Designing a small binder for a thioredoxin-like domain

The surface this binder covers is built from short helices, neighboring loops and a little strand, with both nonpolar and charged side chains. It belongs to the target, spermatogenesis-associated protein 20-like TRX domain-containing protein. Every structure and binding outcome here is computed, not measured.

Target sequence: MTNRLAREPSPYLRQHADNPVDWYPWGDEAFRKAREEDKPLFVSVGYATCHWCHVMERESFGDDEAAALLNDVCVPVKVDREERPDVDGLLMAVSQVMNGSGGWPLNVLLTPAGLPFFAATYLPKRDLRACLWS

Starting design, an 88-residue minibinder: MYKFFKKFFDPPVSDFYNKLMDLSLTYEEIKNSDEKDEYIKEFEDLIVELAEKLKEEKKKGGKNSKAIKQLKIFLKVAKKNLKIIEKQ

Predicted structure:
């Protein structure tokens, strides 16, 4: 069963349509779900030719156990920086403030009100799981 | 979770971040409407406010260097994002 990214015009987003992660595109629908369910948003930014984005997709977002955890504790949101360079820019600024650096894939946790409380680049599966358990 | 946010974003920066986030969330709804000019004006006004706040913080002799650094980062991204939006 594919997720809702299958209908997105972005080829990068469609690459994630078969992930077991219940991905949302960036938008009001994802934030409404987060507010209604009182869950943070897990926002992951990448692009089609990004090597480490594909490594993370294969190892974490394509993994049933990691995906089940993501789906359970947050509203997962996938962003293509080429489709939404404005969103990429804002979240990269968040990473600069919090970490002094940034890069892709960029992973940010937001409250339902949009307040960041975590930012990191590539995360191996173990680190992703540790982040979500906190 | 809010304790981590307050650790990194002082109140003057947090207000500007919230406004930038709201603009980012509403763009898709307005980009093909007759409200786009008002959206661009709101974005321009926010940039003016950011620049003015940064100047105010610098007048304090750099005593709030964290806020100055963060305001510079957000001013830069706000200007870049406005250019992106104006081109669409």

Each step makes two substitutions in the parent, the best design so far, and is judged against it. Residues belong to the binder unless marked as the target's.

1. Problem: F8 rests on target M98, and L25, in the second helix, on target W26 and F31. Should we expect F8->L/L25->D to improve the binder? Solution: No, expect a large decline, so the parent stays. L8 still meets target M98, but D25 finds no steady partner. A carboxylate is probably a poor substitute for leucine against two aromatic rings.

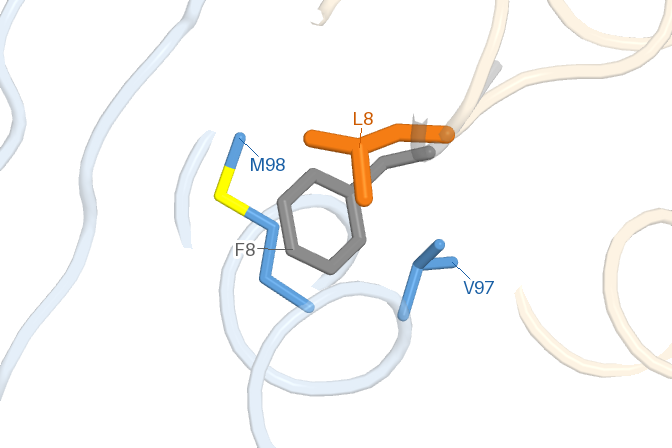
F8->L beside target V97 and M98, with the old side chain gray, the new one orange and target residues blue. Each close-up shows one of several predicted models, with close polar atoms joined by dashes; some don't hold up in repeat predictions, and the text doesn't count them.

2. Problem: F8 touches target M98, while M21 lies against target W26 and L90. Does F8->W/M21->I disrupt association? Solution: No, predicted association is about the same, and the parent is retained. Both new side chains keep those partners, which suggests that these sites accept some other large nonpolar shapes.

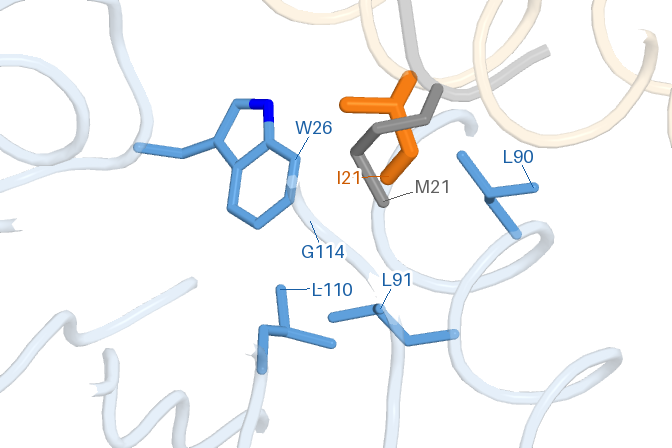
M21->I among target W26, L90, L91, L110 and G114.

3. Problem: F9, in a loop, covers target V97 and P116, and V77, in the fourth helix, meets target G89 and A93. Does F9->L/V77->I undermine what the parent does well? Solution: Yes, the prediction worsens, and the pair is dropped. L9 only grazes target V97, and I77 keeps only target G89. Leucine may be too short to span the gap that the ring bridged.

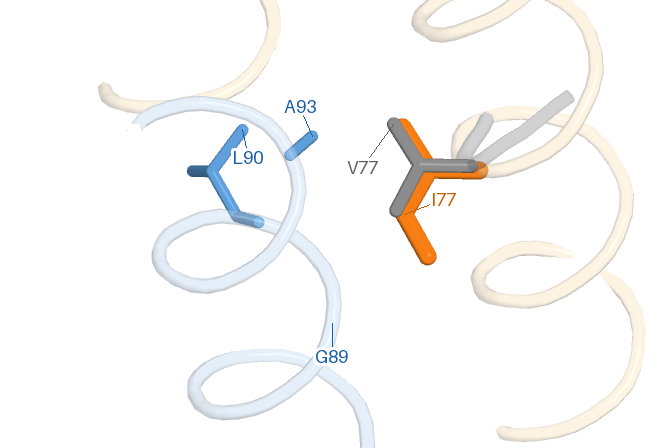
V77->I near target G89, L90 and A93.

4. Problem: L25 sits against target W26 and F31, while I30 has no steady target contact. Is binding tighter, looser or the same with L25->I/I30->V? Solution: Tighter, by prediction, and this becomes the parent. I25 keeps both aromatic partners, V30 stays off the interface, and the S24 backbone gains a hydrogen bond to target W26. Isoleucine may seat the helix better, though neither substitution is tested alone.

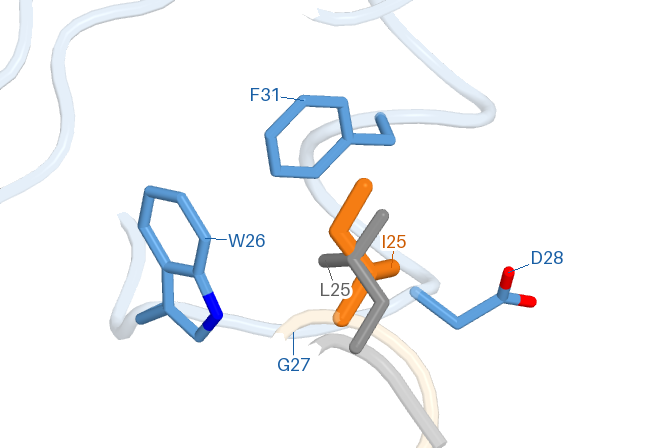
L25->I beside target W26, G27, D28 and F31.

5. Problem: E28 forms a salt bridge with target R84, and V77 touches target G89 and A93. Would E28->T/V77->I be a step backward? Solution: No, the prediction is more like standing still, so the parent remains. T28 hydrogen-bonds to target R84 and touches target G27, while I77 adds target L90. A neutral hydroxyl seems able to stand in for the charge.

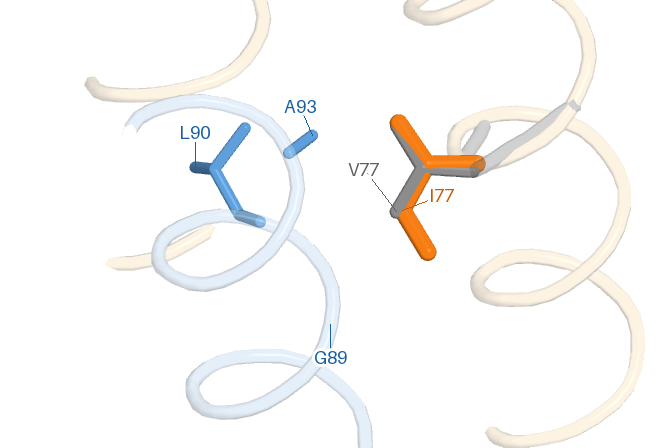
V77->I against target G89, L90 and A93.

6. Problem: S24 hydrogen-bonds to target W26 and R84, and E28 pairs with that same arginine. Does binding survive S24->T/E28->S intact? Solution: Yes, and it is predicted to improve, giving a new parent. T24 keeps the backbone hydrogen bonds and nestles against target W26, V87 and L90, while S28 hydrogen-bonds to target R84. Threonine's extra methyl plausibly fills a nonpolar hollow, although the credit may be shared.

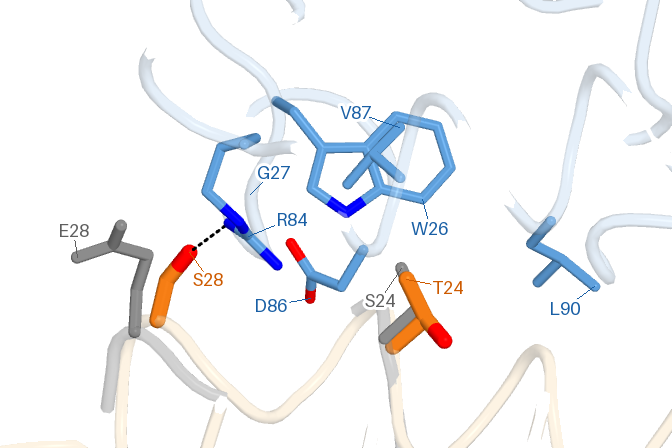
S24->T/E28->S among target W26, R84, V87 and L90.

7. Problem: F5, in the first helix, lies on target L115 and P116, and M21 on target W26, L90 and G114. With F5->Y/M21->S, should we expect improvement? Solution: No, expect a decline, and neither is kept. Y5 trades target P116 for target T111 and F117, and S21 merely brushes target L90 and G114. Serine probably leaves much of methionine's space empty.

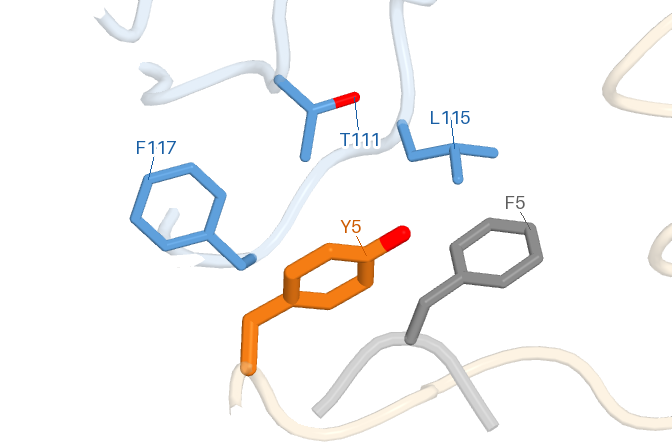
F5->Y near target T111, L115 and F117, with the old binder laid onto the new pose.

8. Problem: Y2 leans on target L115, and V77 now touches just target G89. Does Y2->D/V77->L disrupt association? Solution: Yes, predicted association weakens, and the parent stands. D2 hardly reaches target L115. L77 adds target L90, but F74 loses target L90 and V97, so the longer side chain may be nudging the fourth helix away.

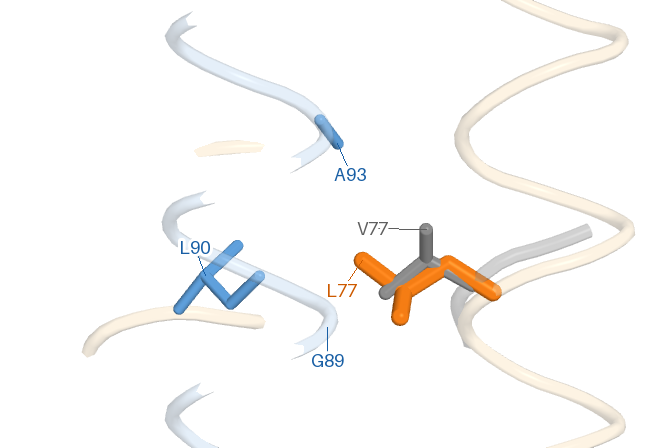
V77->L near target G89, L90 and A93.

9. Problem: F5 covers target L115 and P116, and L20 meets target L90. Does F5->I/L20->Y undermine the parent's strengths? Solution: Yes, severely in the prediction, so both are discarded. I5 leaves both partners for target F117. Y20 keeps target L90 and hydrogen-bonds to the backbone of target D86, which apparently cannot offset the lost packing or the added bulk.

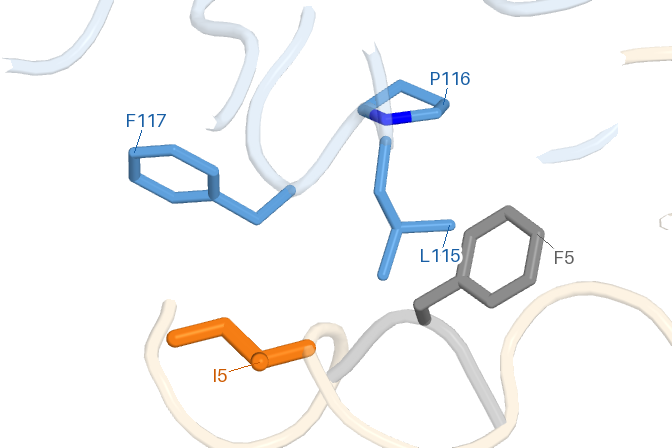
F5->I near target L115, P116 and F117.

10. Problem: M21 touches target W26, L90 and G114, while E29 forms a salt bridge with target R32 and sits near the like-charged target D28. What is the verdict on M21->L/E29->D? Solution: Looser binding is predicted, and the parent is unchanged. L21 keeps all three partners, but the shorter D29 has none. The lost salt bridge may matter, as may Y17 slipping off target L115 and F74 off target L90.

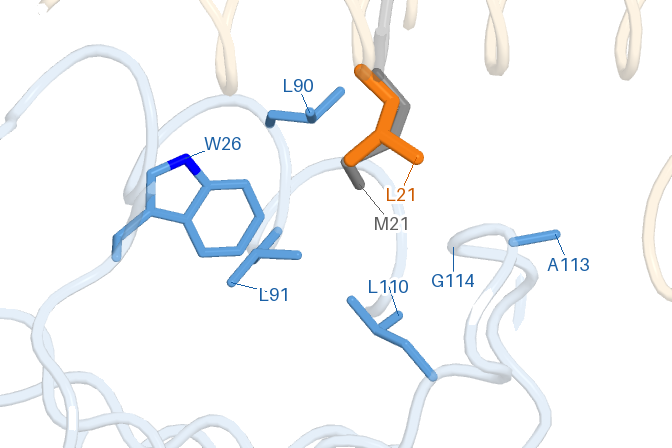
M21->L among target W26, L90, L91, L110 and G114.

11. Problem: L20 rests on target L90, and V77 on target G89. Would L20->H/V77->M set the binder back? Solution: Yes, predicted binding worsens sharply, and the pair is set aside. Both keep their partners, but F9, M21 and T24 lose target P116, G114 and L90, respectively. A polar ring against leucine, or a long chain facing glycine, may shift the whole fit.

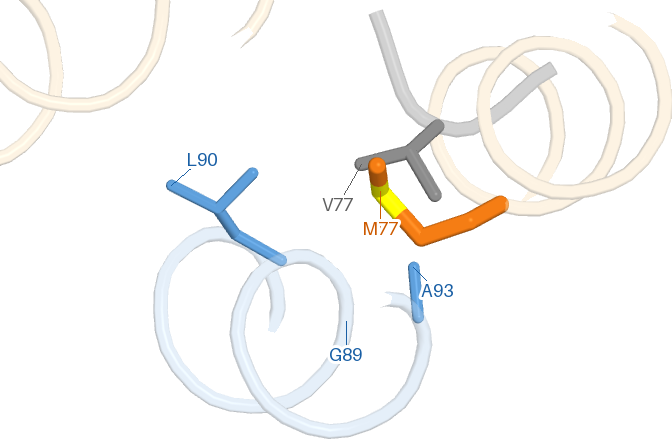
V77->M near target G89, L90 and A93.

12. Problem: At the binder's tip, M1 touches target T111 and F117, and F4 also meets target F117. Does binding come through M1->S/F4->I intact? Solution: Yes, the prediction even improves, and this is the new parent. Both smaller residues still touch target F117, and F9 gains target M98. Less bulk might let the first helix settle, but the contacts do not clearly explain the gain.

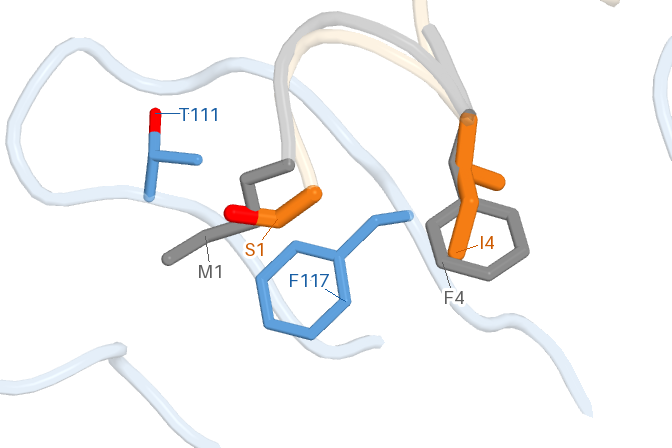
M1->S/F4->I beside target T111 and F117.

13. Problem: Y2 lies against target L115, and K80 has no steady partner on the target. Should Y2->E/K80->D improve the binder? Solution: No, expect no meaningful change, so we keep the parent. D80 stays clear, and E2 still meets target L115. Glutamate's extra carbon may supply reach that aspartate lacked in step 8.

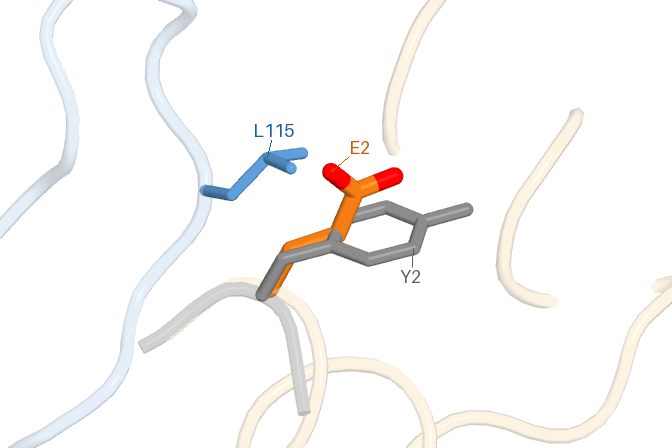
Y2->E beside target L115.

14. Problem: I25 contacts target W26 and F31, and F74 spans target L90, A93 and V97. Does I25->S/F74->V disrupt association? Solution: Yes, the prediction is far worse, and neither is adopted. The binder cannot be placed on the target with confidence, so new contacts are unknown. Shrinking two nonpolar anchors at once probably removes too much buried surface.

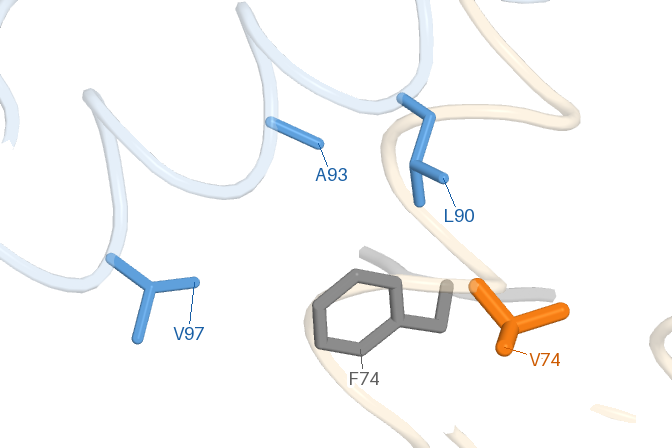
F74->V with target L90, A93 and V97.

15. Problem: I73 touches target A93, and F74 covers target L90, A93 and V97. Does I73->F/F74->L undermine the parent's fit? Solution: Yes, the predicted loss is large, and the parent holds. F73 only skims target Q96 and V97, and L74 has no steady contact. Moving the ring one place along the helix likely turns it away from the surface it covered.

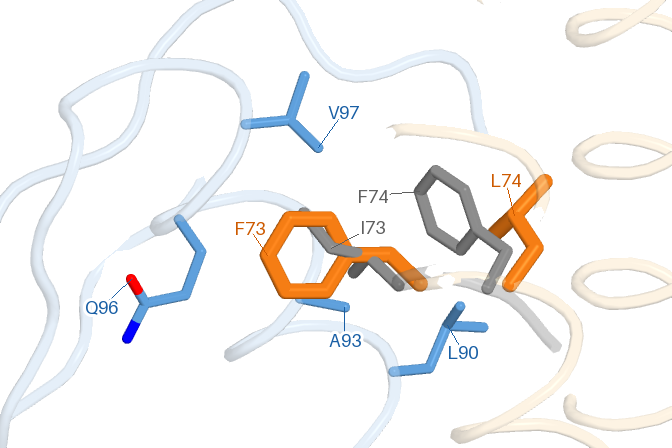
I73->F/F74->L near target L90, A93, Q96 and V97.

16. Problem: F5 sits on target L115 and P116, while Y27 lightly brushes target R84 and D86. Tighter, looser or the same with F5->I/Y27->D? Solution: Much looser, by prediction, so the parent stays. D27 has no steady contact, I5 again moves to target F117, and S1, Y2 and I4 lose their former partners. The echo of step 9 suggests that phenylalanine positions the first helix, though D27 could also be repelled by target D86.

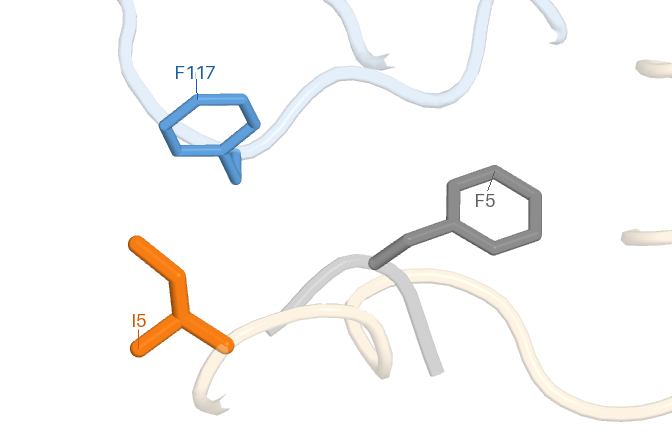
F5->I near target F117, with the old binder laid onto the new pose.

The best design comes from step 12 and carries M1->S/F4->I/S24->T/L25->I/E28->S/I30->V. It is predicted to be far better than the start, with a confidently modelled interface.

Final sequence: SYKIFKKFFDPPVSDFYNKLMDLTITYSEVKNSDEKDEYIKEFEDLIVELAEKLKEEKKKGGKNSKAIKQLKIFLKVAKKNLKIIEKQ

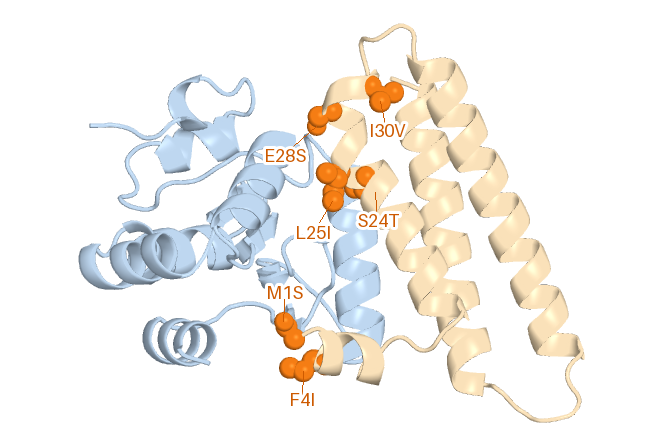
The whole final complex, with the target pale blue, the binder pale orange and side chains that differ from the start as orange spheres.

What does this target want? The predictions favor broad nonpolar cover: phenylalanines at 5 and 9 over target L115, P116 and V97, another at 74 across target L90, A93 and V97, and leucine at 20 on target L90. Y17 joins these patches and hydrogen-bonds to the backbone of target G114, but was never varied. Around target W26, they favor methionine or perhaps isoleucine at 21, threonine at 24 and isoleucine at 25. A small hydroxyl at 28 suffices for target R84, and positions 1 and 4 can be trimmed.

Because substitutions came in pairs, the cautions are inferences. The predictions argue against small polar residues at 21 or 25, polar rings at 20, leucine or methionine at 77, and giving up phenylalanine at 5, 9 or 74.